User: The target is a bacterial cupin type-2 domain-containing protein, with this sequence: MGAPRGGNGFPVGVRTARQGVNPNTGGVTYYALFPAGSHFDLHWHSYDEYVVVVAGELSIQLGEQTHSLSVGSYVVIPGELPHSWTVPAGEKDAVILVRRAGPADFHFVD
The starting minibinder is: QEYKKLSEKEIVKKLKKRLGEDIVKHFLKNKKEFKSPEELSEKSKKVLNKLFDLAEEDEELFVNRLRLLFGGKVKVVKIEKQ

Predicted structure:
């Protein structure tokens, strides 16, 4: 895992660990750790995002829907669809494994 | 979304046909590596990257591959496409 970062819409204390890239699409694969009690502000990506929860629990606002997720949950986030993440306060950080269908980007919603 | 639940033997057979035996042997031998947020070996990173290609190419098989790691806990969340 990389050093803790965050703020400015990103979860405070977030860490990432890049695992690879698909050379044909530019799609990246990475782990992201979201600390307990953290929040990722509403944002969207240009490309579809495929997410597997590998540790902890968290909720996603996926457009107008809200879903509670736990280890083994799999989420497909369409490109350009606003979403946010919330990790319950407590002792459990959440970790997701992510694949993007293309190069990574972030666009926060005002 | 509901995906057909395949037996472990069917999943392994399909994975070998799609990805080759070496990738699948490595995945099966090292399941713990793929279940937790640890730094992966370089071979495991390559394998993970290939396994994730299935999310775009064969979602049913990808979801069933997740069941090899997490069993019946796999819950799929998608927005319905139009």
């Amino acid at each position: 895992m990389g050093a803790p970062r965050g703020g400015n819409g990103f979860p405070v204390g977030v860490r990432t660990a890049r695992q690879g890239v698909n050379p044909n699409t530019g799609g990246v694969t990475y782990y992201a750790l979201f600390p307990a009690g953290s929040h990722f502000d509403l944002h969207w990506h240009s490309y579809d995002e495929y997410v597997v929860v590998v540790a902890g629990e968290l909720s996603i606002q996926l457009g107008e829907q809200t879903h509670s997720l736990s280890v083994g949950s799999y989420v497909v986030i369409p490109g350009e669809l606003p979403h946010s993440w919330t990790v319950p306060a407590g002792e459990k950080d959440a970790v997701i494994l992510v694949r993007r269908a293309g190069p990574a980007d972030f666009h926060f919603v005002d | 979304q509901e995906y057909k639940k395949l037996s472990e033997k069917e999943i392994v057979k399909k994975l070998k046909k799609r990805l080759g035996e070496d990738i699948v042997k490595h995945f099966l031998k090292n399941k713990k590596e793929f279940k937790s947020p640890e730094e992966l070996s370089e071979k495991s990173k390559k394998v993970l990257n290939k396994l994730f290609d299935l999310a775009e190419e064969d979602e049913e098989l990808f979801v069933n591959r997740l069941r090899l790691l997490f069993g019946g806990k796999v819950k799929v969340v998608k927005i319905e496409k139009q």

Expert: All structures and binding effects discussed here are computed predictions, not measurements.

User: What happens with the binder mutations Lys45 to Gln and Phe52 to Leu?

Expert: The pair is predicted to be neutral, so the starting design remains the baseline. Both sit in helix 3. Gln45 hydrogen-bonds to the target's Gln19, which lysine only rested against. Phe52 spanned the target's Thr29, Leu97, Val98 and Arg99, whereas the smaller leucine keeps just Arg99. The gain and loss may offset each other.

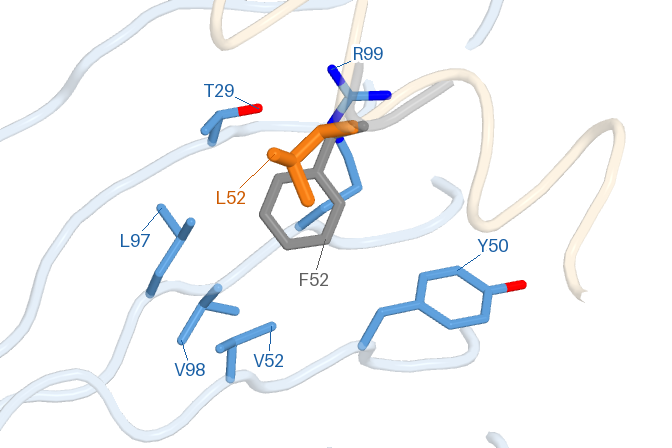
Phe52 to Leu near the target's Thr29, Leu97 and Arg99, with the old side chain gray, the new one orange and target residues blue. The close-ups each come from a single predicted structure, whose polar contacts are dashed; the text goes by what most predictions agree on, which may be fewer bonds.

User: What about Lys35 to Leu with Val77 to Ile?

Expert: This candidate is predicted to stabilize the complex and becomes the baseline. Position 77 lies in the binder strand that pairs with the target's Tyr74 and Val76. Isoleucine suits strands as valine does, and its extra carbon reaches the target's Leu69 while keeping His67 and Val75. Leu35, in helix 2, only grazes the target, though nearby Phe34 and Leu40 gain backbone hydrogen bonds to its Tyr31 and Gln19. Either mutation could be responsible.

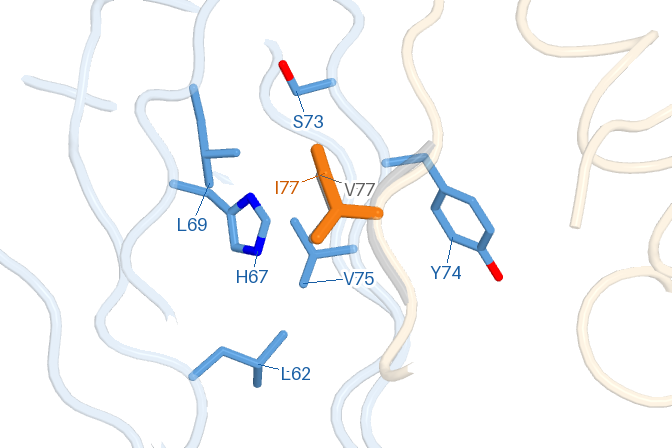
Val77 to Ile beside the target's His67, Leu69 and Val75.

User: How do Leu35 to Gln and Phe52 to Asn fare?

Expert: They are predicted to be harmful, and the baseline stays. Gln35 remains peripheral, while Asn52 retains only the target's Arg99. Leucine lost the same contacts without an overall penalty, so asparagine's polarity beside the target's Leu97 may matter. The binder also loses backbone hydrogen bonds with the target's Gln19.

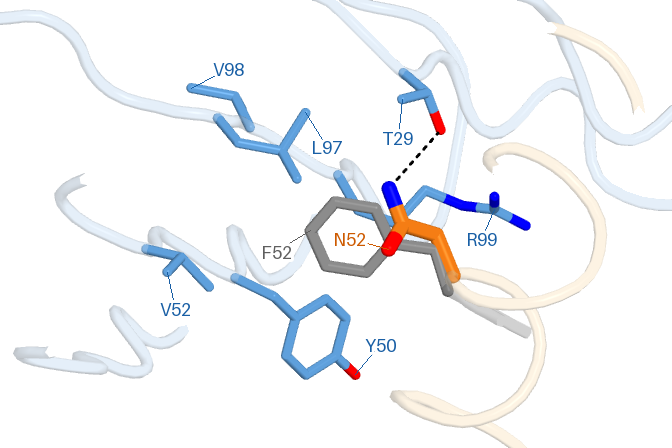
Phe52 to Asn near the target's Thr29, Leu97 and Arg99.

User: And Lys75 to Trp with Val76 to Gly?

Expert: A strongly deleterious effect is predicted, so both are dropped. In the binder's strand, Trp75 keeps the backbone pairing with the target's Tyr74 but loses it with Gly72. Gly76 gives up valine's packing against Tyr74, and the binder's Ile77 loses the target's Leu69 and Val75. Flexible glycine favors strands poorly and may loosen this edge.

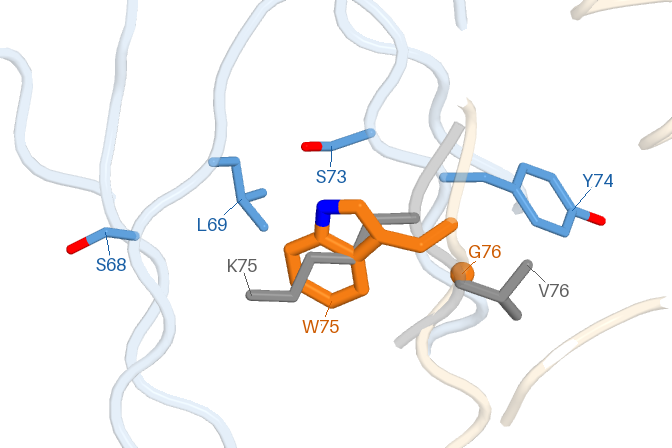
Lys75 to Trp and Val76 to Gly by the target's Ser68, Leu69 and Tyr74.

User: What do Pro37 to Glu and Leu40 to Trp do?

Expert: They are predicted to destabilize the complex greatly and are not kept. In this binder loop, Glu37 trades the target's Val95 for Tyr31. Trp40 reaches the target's Leu97 and hydrogen-bonds to Tyr31, but loses leucine's backbone bond to Gln19. The binder's Leu48 also loses Gln19 and Leu97, suggesting that the bulky ring crowds out a useful neighbor.

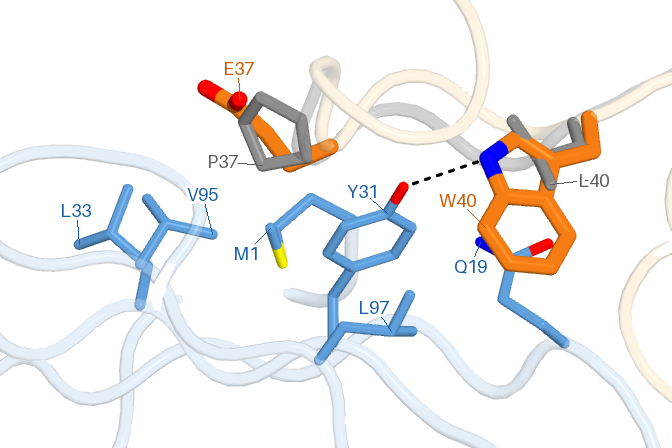
Pro37 to Glu and Leu40 to Trp around the target's Gln19, Tyr31, Val95 and Leu97.

User: Suppose Pro37 goes to Leu and Asn49 to Asp?

Expert: That is predicted to be harmless, leaving the baseline unchanged. Leu37 holds the target's Val95 but not Met1. In helix 3, Asp49 exchanges asparagine's hydrogen bonds to the target's Gln19 and Thr29 for one to Asn22, and forms a salt bridge with Arg99. One polar network seems to replace another.

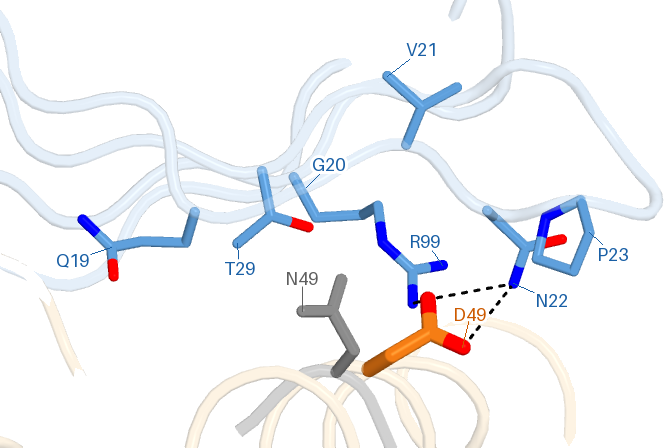
Asn49 to Asp among the target's Gln19, Asn22, Thr29 and Arg99.

User: How about Ala55 to Arg with Phe62 to Lys?

Expert: This candidate is predicted to be very harmful and is set aside. Ala55 in helix 3 lay against the target's Tyr50, and Phe62 in helix 4 against its Tyr74. Neither replacement makes a lasting contact, and the binder's Glu56 loses Tyr50 too. Long, charged side chains probably suit this aromatic surface poorly.

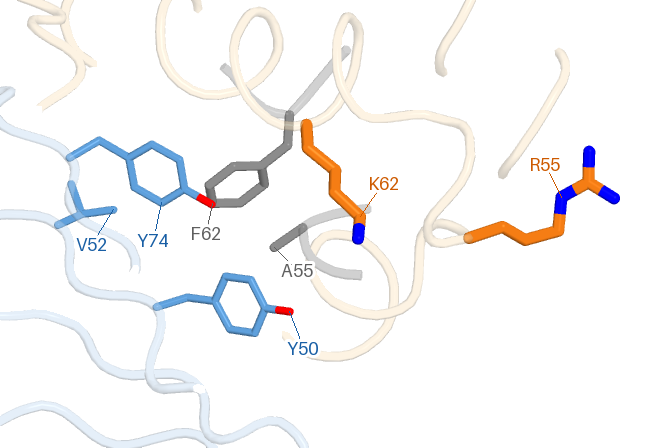
Ala55 to Arg and Phe62 to Lys near the target's Tyr50, Val52 and Tyr74.

User: What comes of Phe52 to Met and Lys75 to Arg?

Expert: Together they are predicted to be beneficial, and both enter the baseline. Met52 contacts the target's Leu97 and Arg99, giving up Thr29 and Val98 but keeping the hydrophobic partner that leucine and asparagine missed. Arg75 preserves the strand pairing and adds a hydrogen bond to the backbone of the target's Ser68. Their separate contributions are unknown.

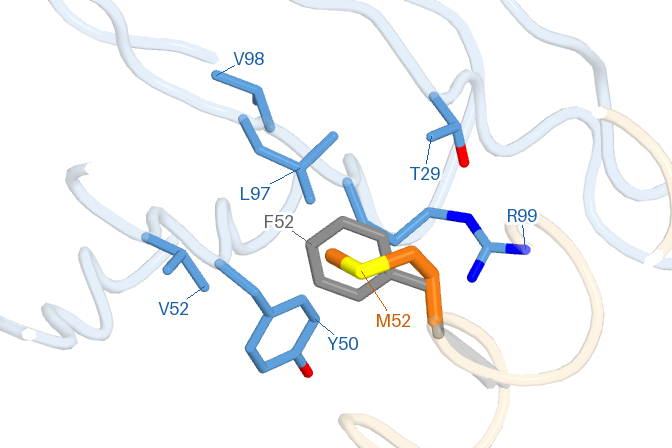
Phe52 to Met beside the target's Thr29, Leu97, Val98 and Arg99.

User: What about Ser36 to Lys and Pro37 to Tyr?

Expert: The predicted effect is neutral, so the baseline holds. Loop position 36 makes no persistent contact with either side chain. Tyr37 keeps proline's partners on the target, Met1, Tyr31 and Val95, and adds the target's Ala55 without evident benefit.

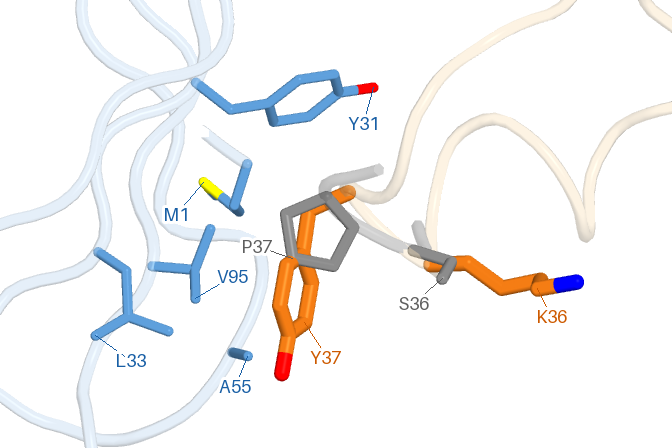
Ser36 to Lys and Pro37 to Tyr near the target's Met1, Tyr31, Ala55 and Val95.

User: And if Pro37 to Tyr comes with Lys73 to Pro?

Expert: That pairing is predicted to be harmless, and neither is adopted. Tyr37 again covers the target's Met1, Tyr31 and Val95. Position 73, in the loop before the binder's strand, only skims the target around Gly72 as lysine or proline, so little seems at stake there.

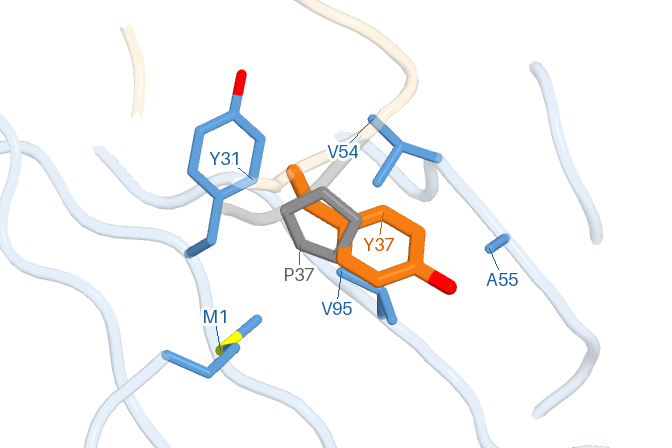
Pro37 to Tyr by the target's Met1, Tyr31 and Val95.

User: What is the effect of Glu56 to Asn with Lys73 to Asp?

Expert: Stability is predicted to change little, and the baseline stands. Asn56, in helix 3, gives up the salt bridge with the target's Arg99 and contact with Ala101, but hydrogen-bonds to Tyr50, which may compensate. Asp73 stays at the fringe despite the reversed charge.

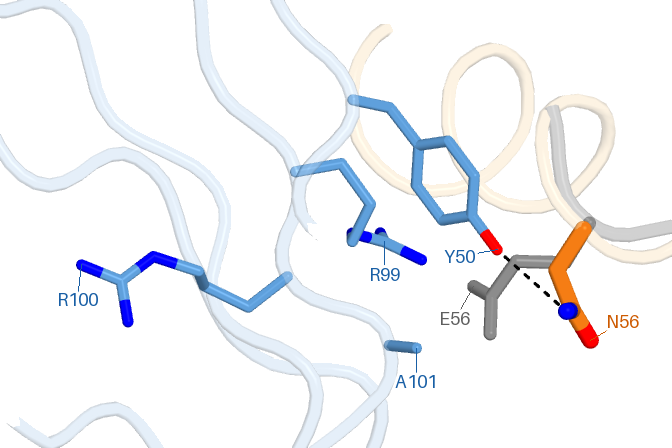
Glu56 to Asn near the target's Tyr50, Arg99 and Ala101.

User: How does Lys45 to Arg do alongside Lys73 to Pro?

Expert: It is predicted to be neutral, so neither carries forward. Arg45 still lies against the target's Gln19 and adds a hydrogen bond, while Pro73 remains marginal. As with glutamine at 45, that bond brings no net gain, perhaps because water competes for it.

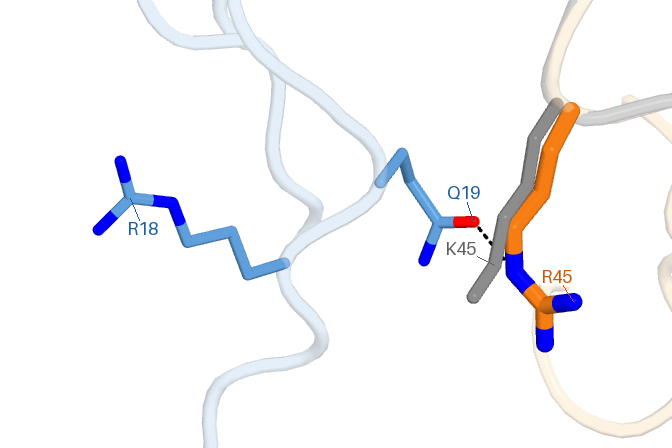
Lys45 to Arg beside the target's Arg18 and Gln19.

User: What about Asp53 to Thr and Phe62 to Asp?

Expert: These are predicted to destabilize the complex and are discarded. Thr53, in helix 3, loses aspartate's hydrogen bond to the target's Asn22 and salt bridge with Arg99. Asp62 hydrogen-bonds to the target's Tyr74 but no longer covers that ring or Val52. Either loss could matter, though both candidates with a charge at 62 fare worse.

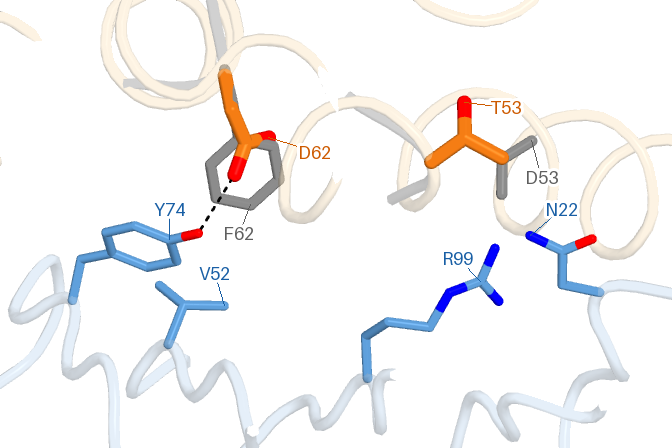
Asp53 to Thr and Phe62 to Asp near the target's Asn22, Val52, Tyr74 and Arg99.

User: And Phe34 to Val with Ile79 to Phe?

Expert: The prediction is neutral, and the baseline remains. Val34 keeps the hydrogen bond to the target's Tyr31, which needs only the binder's backbone. Just beyond the strand, Phe79 retains the target's Leu62 and Gln65, trades Leu81 for Ile60, His67 and Val75, and pairs with the Val76 backbone. The binder's Pro37 loses the target's Met1 and Val95, possibly cancelling the gain.

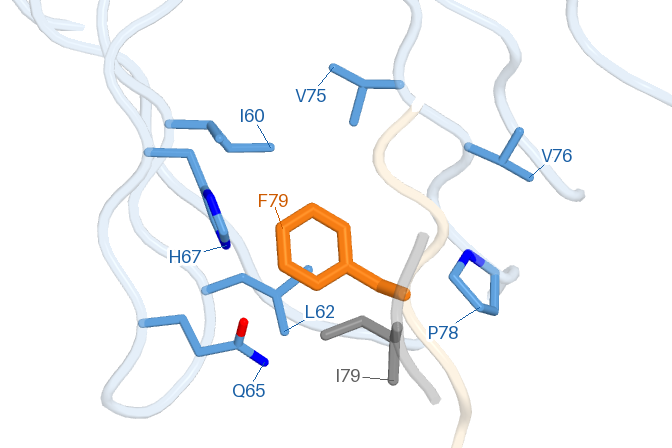
Ile79 to Phe among the target's Ile60, Leu62, Gln65, His67 and Val75.

User: What happens with Glu38 to His and Asn49 to Ile?

Expert: They are predicted to be harmless but are not retained. Loop residue 38 only brushes the target either way. Ile49 loses the hydrogen bonds to the target's Gln19 and Thr29, instead nestling against Gly20 and Thr29 while its backbone still bonds to Arg99. Packing can apparently substitute for polar contacts here.

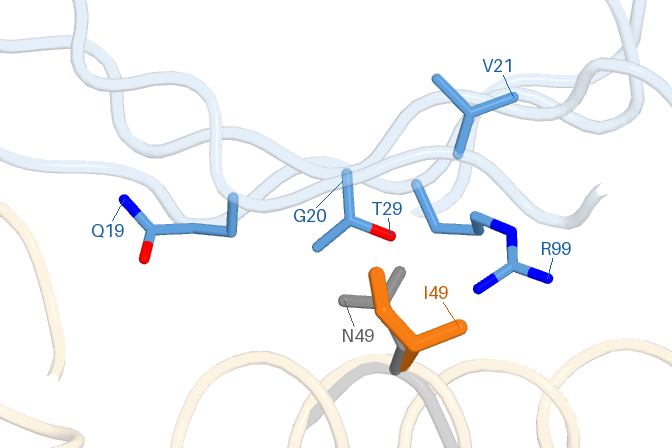
Asn49 to Ile by the target's Gln19, Gly20, Thr29 and Arg99.

User: How do Leu48 to Gln and Ile79 to Asp compare with the baseline?

Expert: They are predicted to be neutral, so it stays. Gln48, in helix 3, keeps the target's Gln19 and Leu97, loses Thr29 and hydrogen-bonds to Tyr31. Asp79 keeps the target's Leu62, loses Gln65 and Leu81, and bonds to His67. Both sites offer polar partners, which may explain the tolerance.

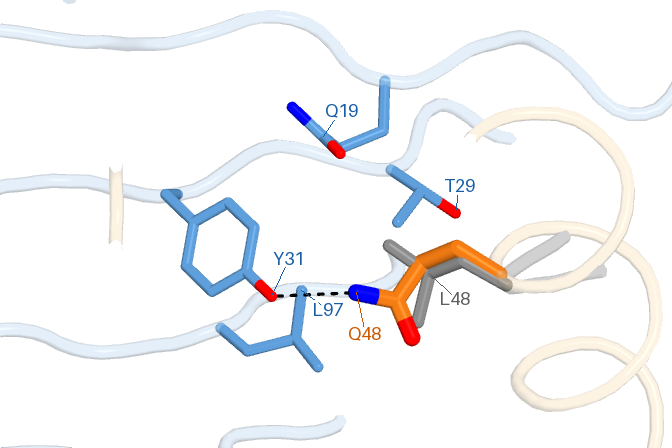
Leu48 to Gln among the target's Gln19, Thr29, Tyr31 and Leu97.

User: Which design is best overall?

Expert: The design carrying Lys35 to Leu, Phe52 to Met, Lys75 to Arg and Val77 to Ile is predicted to form a more stable complex than the start, with a confidently modelled interface. Its sequence is: QEYKKLSEKEIVKKLKKRLGEDIVKHFLKNKKEFLSPEELSEKSKKVLNKLMDLAEEDEELFVNRLRLLFGGKVRVIKIEKQ

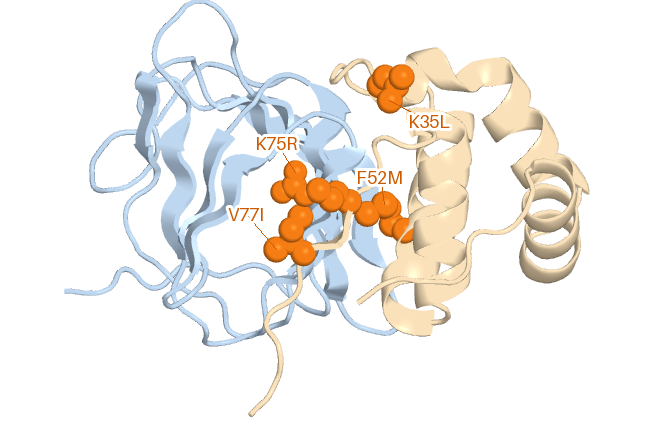
The final complex, with the target pale blue, the binder pale orange and side chains that differ from the start as orange spheres.

User: What does this target want from a binder?

Expert: The predictions favor a binder strand paired with the target's Gly72, Tyr74 and Val76. Along it, they favor arginine at 75 reaching the target's Ser68, valine at 76 against Tyr74, and isoleucine at 77 against Leu69 and Val75. Nearby, the binder's Phe62, Leu66 and Phe70 provide hydrophobic cover around the target's Val52 and Tyr74.

In helix 3, they favor methionine at 52 by the target's Leu97, a small residue at 55 against Tyr50, and aspartate at 53 facing Asn22 and Arg99. Binder positions 45, 48, 49, 56, 73 and 79 tolerate varied chemistry, and extra contacts there bring no clear gain.

The predictions argue against charge at binder position 62, asparagine at 52, arginine at 55, tryptophan at 40, and tryptophan with glycine at 75 and 76. Since the mutations come in pairs, each single-position preference remains an inference.